Q: What surface does the binder cover on this target, a BolA family transcriptional regulator from Hahellaceae?

A: The site spans the start of the N-terminal helix, several strands and neighboring loops, mixing acidic, polar and hydrophobic side chains. All structures and binding effects here come from modeling and have not been tested by experiment.

Q: The target sequence, possibly a single domain, is: MNLNQLKARQDELQHINIITNEGDIYLVEAAFADHTELLVNDNGSPRTYAGVYHVKESLESLRIPAYKLVFDSPYEEI

The starting antibody Fv is: VH: QVQLVQSGSEVKKPGASVTVSCKASGYTFTRYAIHWVRQAPGQGLEWIGWINPDDGNTNYGQKFEDRVSMTRETSISTAYMELRSLRSDDTAVYYCLTILFTGGLMIPYWGQGTLVTVSS VL: DIQMTQSPSTLSASVGDRVTITCRASQTVYFFLAWYQQKPGKAPNILIYKAKDVKNGVPARFSGGGSGTEFTLTISGLQPDDFATYYCQQLFDLPFTFGQGTKVEIK

In silico complex, binder last:
């Protein structure tokens, strides 16, 4: 989903997952009751951020219930 | 199950147009883009463009911008790709695909492919 | 556009061999890389997504490596069913470009 779609559906939102692998880029997932959706640019490519602050700044106009930081690290895959 | 089912093979003459359909099932059609890709005989995969099924917005590869149109009908979860002014080097298998971005996963699902043959 | 370059273009191998296919991106795609297997007359089948995550049901002999600009697909103990063409695809930025393919053939 893009930002406009997230804005239109923000009342269904349960939380935002902020996902990073090694802290070099950050992705955003919108978490709903039965699924999650990756935040994408208007062109459909993954929307990336340099840090958690940049994610929160990008979403500051929305009513975000909670943020969760998720590490998708190689060290978690044995 | 996520499934993309495409229309049957087509034989066309140069200068004609073709429309390939892609019917989606097993997920919410409007949530994920439909990408179109082709593969000429013995060749690699070439990206054509995409459509956002929610709003109908499209982005086409520069090579195809003047000749391609992508549309959808949300009531039947179906995407369409029209390629106009066909020429012999448009002979290829045309695929639709979707990429489900969920739970930190990026899972592509492909249609079975549609052979379009352009013969002079 | 992000150029994806595979090497080798063709690979001759025997059953039981360990083979490695390399995919190189012209700029970082981080971990946004998928590997496909394609057999003649069929659509590509996903093997690996997120560079290293093997799809459920794919044999354990398939593994993915790398990130950023350099990626590998490794088949440990090649089987008859593995003779196919393999493609990488970046999923970081549009257009989602493919490598040119690597054909794995019987020696």

Numbering runs sequentially along each chain. What does VH Asp54→Ala do?

A: It is predicted to leave binding about the same. The mutation removes a negative charge from CDR-H2, but neither version settles into a reliable pose, so there are no contacts to compare. The starting design stays as the template, the best design so far, against which each variant is judged.

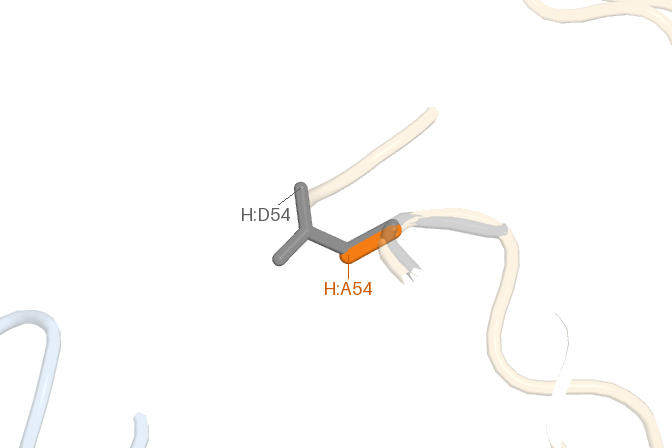
VH Asp54→Ala, with the old binder overlaid on the new pose, the old side chain gray and the new one orange; target residues, blue in these close-ups, are too distant to appear. The close-ups each come from a single predicted structure, whose polar contacts are dashed; the discussion ignores those that don't recur across predictions.

Q: What about VH Phe101→Met together with VL Phe32→Ala?

A: The pair is predicted to destabilize the complex. CDR-H3 and CDR-L1 each lose an aromatic ring, and perhaps useful packing surface with it. The pose remains uncertain, and the two effects cannot be separated.

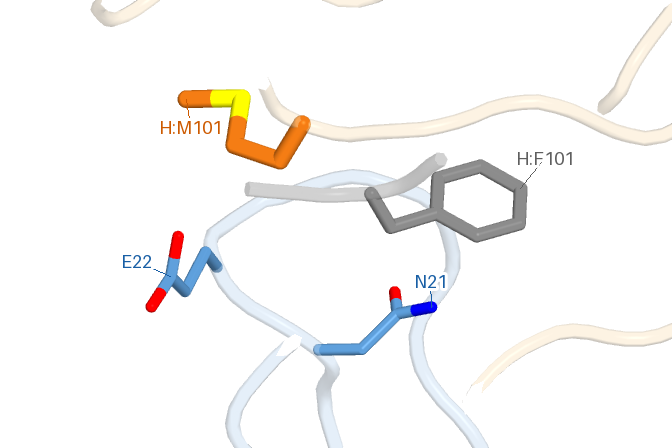
VH Phe101→Met near target Asn21 and Glu22, with the old binder overlaid on the new pose.

Q: How does VL Phe92→His fare?

A: This variant is predicted to bind worse. Histidine keeps a ring in CDR-L3, but a smaller, more polar one. With no dependable pose, the loss cannot be traced to a contact.

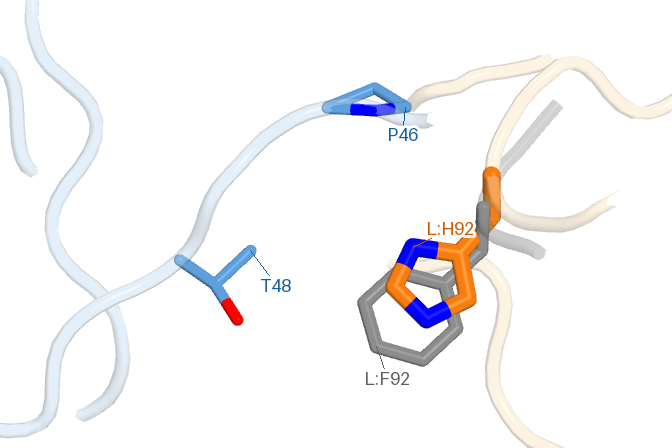
VL Phe92→His beside target Pro46 and Thr48.

Q: And VL Tyr30→Arg?

A: It is predicted to diminish binding. A flat aromatic side chain in CDR-L1 becomes flexible and positively charged. The binder's placement is still unresolved, so the structures offer no explanation.

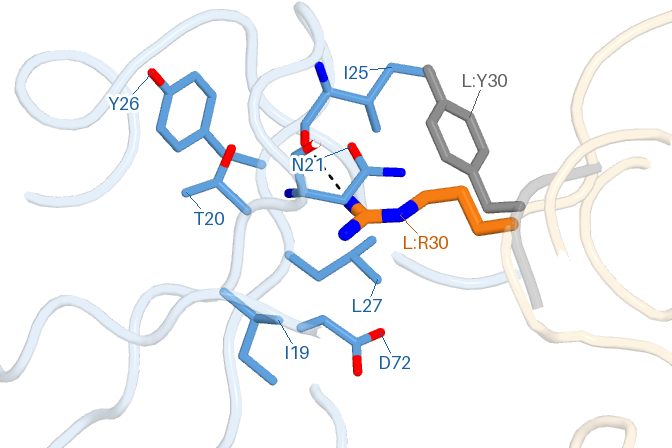
VL Tyr30→Arg near target residues including Asn21, Ile25, Leu27 and Asp72, with the old binder overlaid on the new pose.

Q: What happens with VL Phe92→Pro?

A: Proline is predicted to destabilize the complex. It removes the aromatic ring and restricts the backbone of CDR-L3. Either could matter, though neither version has contacts firm enough to interpret.

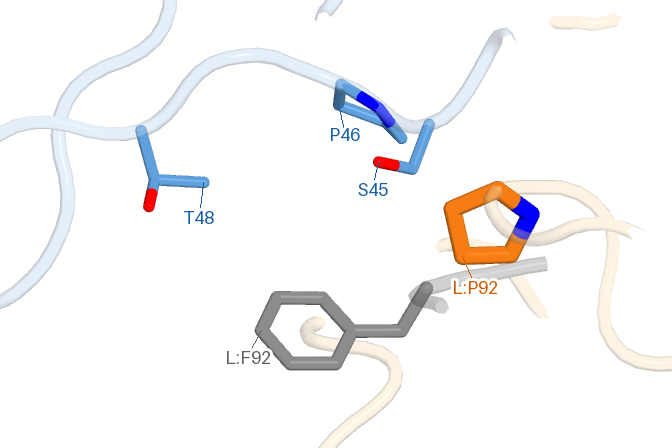
VL Phe92→Pro beside target Ser45, Pro46 and Thr48.

Q: What does VL Lys50→Ser do?

A: Binding is predicted to be worse. CDR-L2 gives up a long, positive side chain, which might suit this acidic target, but no reliable pose shows it with a partner.

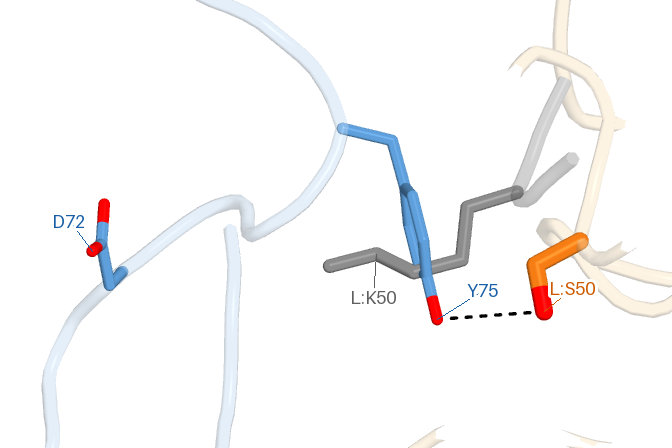
VL Lys50→Ser near target Asp72 and Tyr75.

Q: How about VL Phe31→Leu with VL Phe92→Leu?

A: Together they are predicted to diminish binding. Both positions stay hydrophobic but lose their rings, and the pose stays uncertain. Histidine, proline and leucine at VL 92 all appear in poorer variants, suggesting a preference for phenylalanine, although here the mutation in CDR-L1 could be responsible.

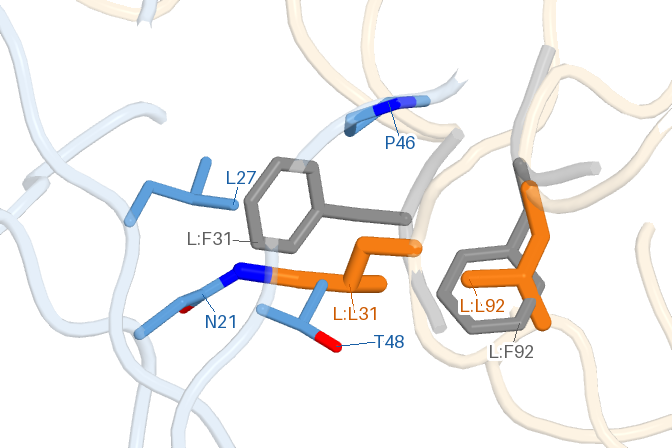
VL Phe31→Leu and VL Phe92→Leu with target Asn21, Leu27, Pro46 and Thr48.

Q: What comes of VL Leu91→Trp?

A: Little change in binding is predicted. The leucine has no settled placement against the target, and the much larger tryptophan in CDR-L3 only grazes target Pro46. The added bulk seems to find little to grip, and it is not kept.

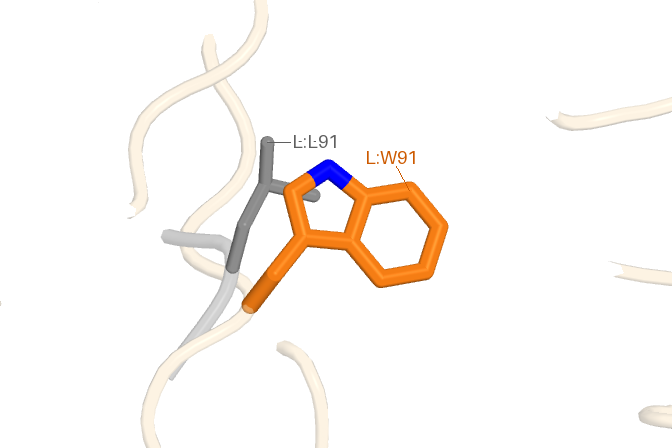
VL Leu91→Trp, with no target residue near enough to draw.

Q: And VL Asp93→Gln?

A: The variant is predicted to bind about as well as the template. Removing this negative charge from CDR-L3 leaves the pose unresolved, so the starting design remains the template.

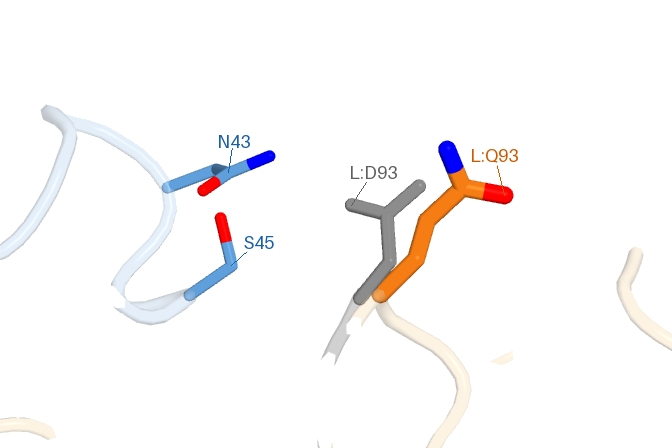
VL Asp93→Gln near target Asn43 and Ser45.

Q: What is the effect of VL Leu94→Val?

A: It is predicted to stabilize the complex. Where the leucine version has no dependable pose, valine rests against target Asn43. Its shorter, branched side chain may let CDR-L3 sit closer to that target loop. This variant becomes the template.

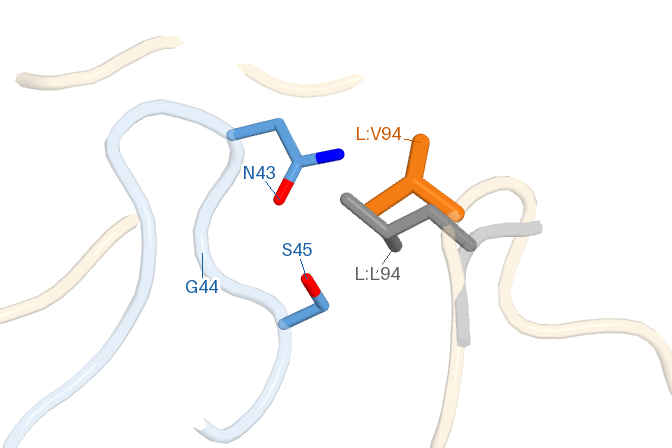
VL Leu94→Val beside target Asn43, Gly44 and Ser45.

Q: What does VL Tyr30→Lys do to that template?

A: It is predicted to bind far worse. The tyrosine lies against target Ile25, and with lysine the binder no longer holds a reliable pose. Arginine also fares poorly here, so a flexible, charged chain is probably a poor substitute for a ring on this hydrophobic strand residue. The tyrosine stays.

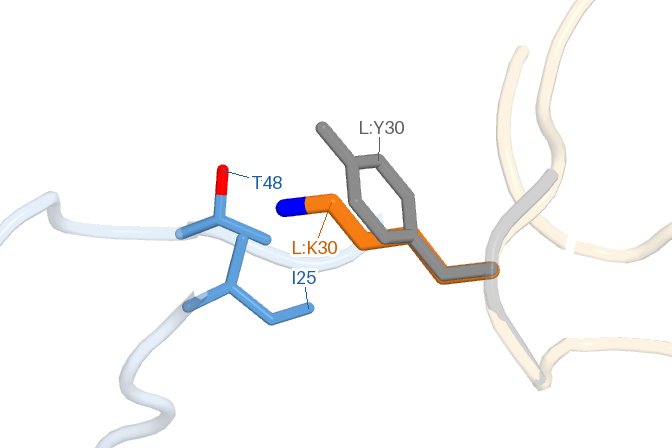
VL Tyr30→Lys near target Ile25 and Thr48, with the variant overlaid on the earlier pose.

Q: What about VH Phe101→Tyr combined with VL Phe31→Lys?

A: The combination is predicted to boost binding. VH Phe101 sits against target Leu38 and Pro46. Tyrosine keeps Leu38, trades Pro46 for target Val40 and Gly44, and hydrogen-bonds to the Gly44 backbone. At VL 31, phenylalanine's contact with target Ile25 gives way to lysine lightly brushing target Asn21 and Ser73.

The pose also shifts. VL Phe92 meets target Thr48, VH Arg31 exchanges a hydrogen bond to target His35 for packing against target Gln5, and VH Asp55 approaches the like-charged target Asp42. VH Trp50 leaves target Gly44, and VH Asp54 loses its hydrogen bond to target Gln5. A ring with a polar tip plausibly suits hydrophobic side chains next to exposed backbone, but neither mutation can be credited alone. Both enter the template.

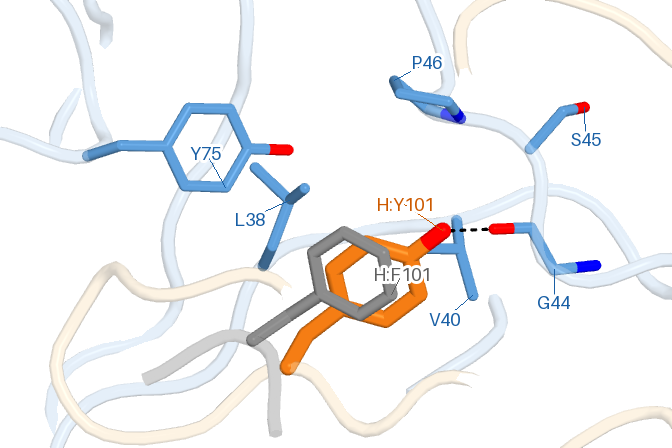
VH Phe101→Tyr among target residues including Leu38, Val40, Gly44 and Pro46.

Q: How do VL Lys31→Thr and VL Phe96→Ser fare together?

A: They are predicted to destabilize the complex severely. Threonine, like lysine, only skims target Asn21, while serine in CDR-L3 loses the phenylalanine's packing against target Ser45. The pose moves and VH Tyr101 loses target Val40. New hydrogen bonds, from VH Arg31 to target His35 and from VH Trp50 to the backbone of target Asn43, apparently do not compensate. The missing ring is a plausible cause, but the missing charge may also count. Neither mutation is kept.

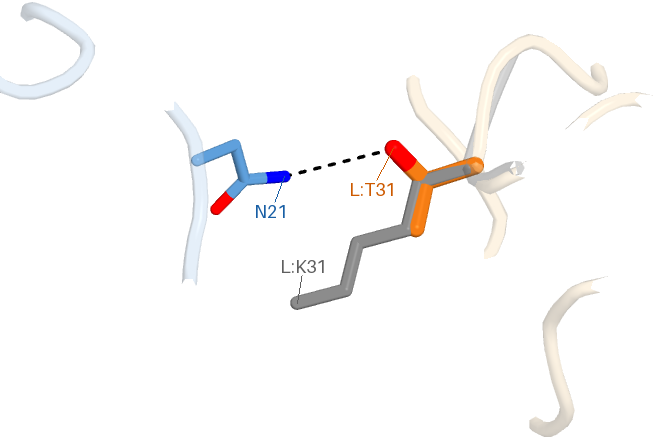
VL Lys31→Thr near target Asn21, with the old binder overlaid on the new pose.

Q: What does VH Gly104→His do?

A: Binding is predicted to be essentially unchanged. Glycine in CDR-H3 makes glancing contact with target Glu29 and Thr36, whereas histidine hydrogen-bonds to Glu29. That bond may only repay the cost of taking both groups out of water. The template keeps glycine.

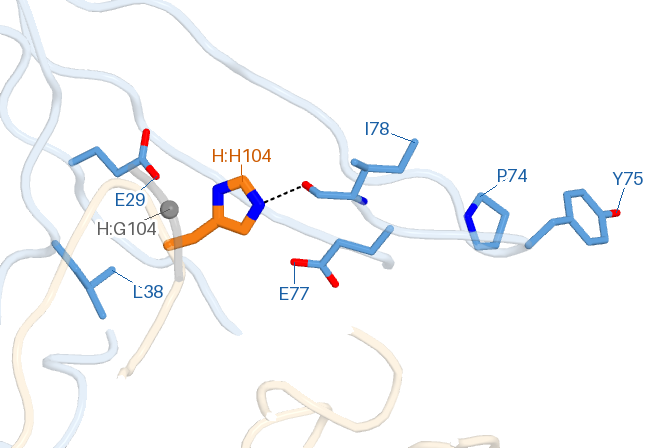
VH Gly104→His near target residues including Glu29, Leu38, Pro74 and Tyr75.

Q: And VH Asn52→Ser with VH Met106→Lys?

A: This pair is predicted to bind worse. In CDR-H2, serine loses the asparagine's faint contact with target Asp42. In CDR-H3, methionine has no steady target partner, while lysine hydrogen-bonds to the backbone of target Gly44. VL Phe92 gains target Pro46, but VH Tyr101 loses target Leu38. That hydrophobic contact may be worth more than the gains, though either mutation could be at fault. The template is unchanged.

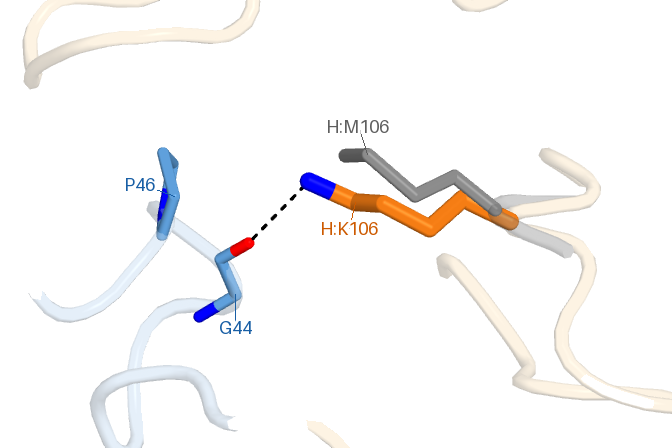
VH Met106→Lys near target Gly44 and Pro46, with the old binder overlaid on the new pose.

Q: What happens with VH Arg31→Ser?

A: Serine is predicted to boost binding. The arginine in CDR-H1 leans on target Gln5 but lies close to target Arg9, another positive charge. Serine removes that pairing and hydrogen-bonds to Gln5 through its own backbone. Relief of repulsion and a closer fit to the helix are likely reasons. The mutation joins the template.

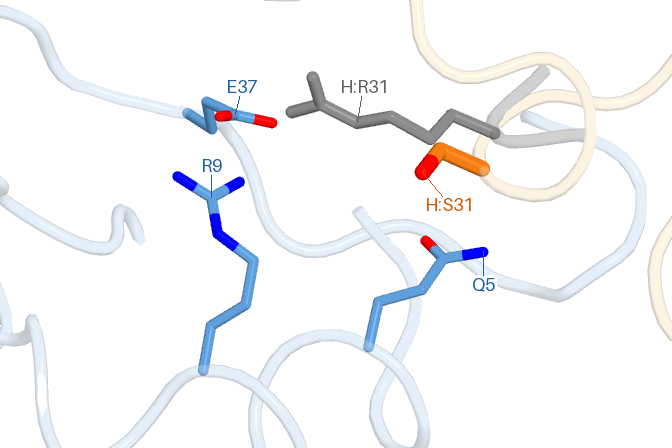
VH Arg31→Ser beside target Gln5, Arg9 and Glu37.

Q: What about VH Gly103→Asn?

A: It is predicted to stabilize the complex. Glycine in CDR-H3 already pairs backbone to backbone with target Thr36. Asparagine preserves that pairing, adds hydrogen bonding to Thr36 through both its backbone and its side chain, and lies against target His35. Elsewhere, VH Asp54 gains a hydrogen bond to target Asn4, while VH Tyr101 loses its bond to target Gly44. The amide seems well matched to an exposed strand edge, and it is carried forward.

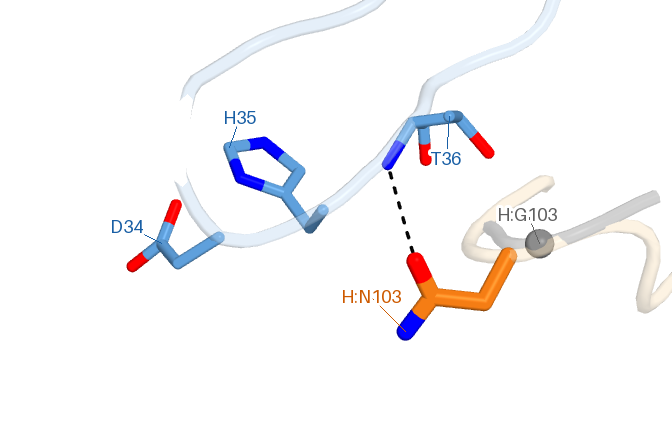
VH Gly103→Asn beside target Asp34, His35 and Thr36.

Q: Which design is best overall?

A: The one combining VH Arg31→Ser, Phe101→Tyr and Gly103→Asn with VL Phe31→Lys and Leu94→Val. It is predicted to bind far better than the starting design, with a well-defined modeled interface.

Its sequence is: VH: QVQLVQSGSEVKKPGASVTVSCKASGYTFTSYAIHWVRQAPGQGLEWIGWINPDDGNTNYGQKFEDRVSMTRETSISTAYMELRSLRSDDTAVYYCLTILYTNGLMIPYWGQGTLVTVSS VL: DIQMTQSPSTLSASVGDRVTITCRASQTVYKFLAWYQQKPGKAPNILIYKAKDVKNGVPARFSGGGSGTEFTLTISGLQPDDFATYYCQQLFDVPFTFGQGTKVEIK

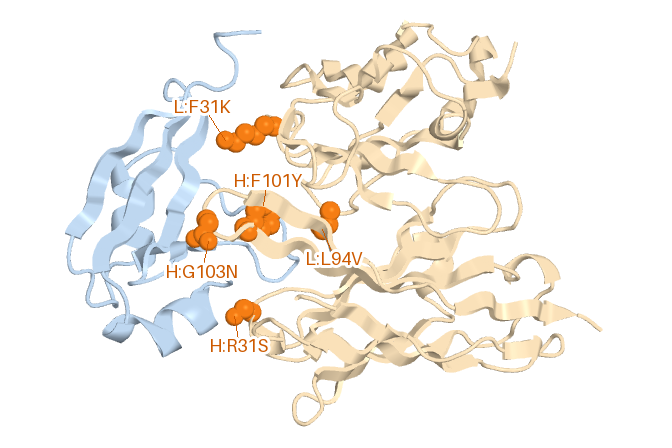
The final complex, with the target pale blue, the binder pale orange and side chains that differ from the start as orange spheres.

Q: What does this target want from a binder?

A: The predictions favor a CDR-H3 that pairs with the strand edge. An amide at VH 103 bonds to target Thr36, while an aromatic residue at VH 101 pairs with the backbone of target Leu38 and covers Leu38 and Val40.

At the target's N-terminus, they favor a small, neutral residue at VH 31. Serine there joins VH Thr30, Tyr32 and Asp54 in a polar network with target Met1, Asn2, Asn4 and Gln5.

The target loop from Asp42 to Thr48 appears to suit a compact valine at VL 94 with rings nearby: VH Trp50 against target Asp42 and Asn43, VL Phe96 against target Ser45, and VL Phe32 and Phe92 against target Pro46. Further over, VL Tyr30 covers target Ile25 and hydrogen-bonds to target Asp24. VL Lys31 forms a salt bridge with target Asp72 in the final model, though its own contribution is never isolated.

The predictions argue against positive charge near target Arg9, replacing VL Tyr30 with lysine or arginine, and giving up VL Phe92 or Lys50. Removing the rings at VL 32 and 96 also looks risky, although the evidence comes only from paired mutations. An added hydrogen bond is not enough by itself, and looks most useful when the surrounding packing survives.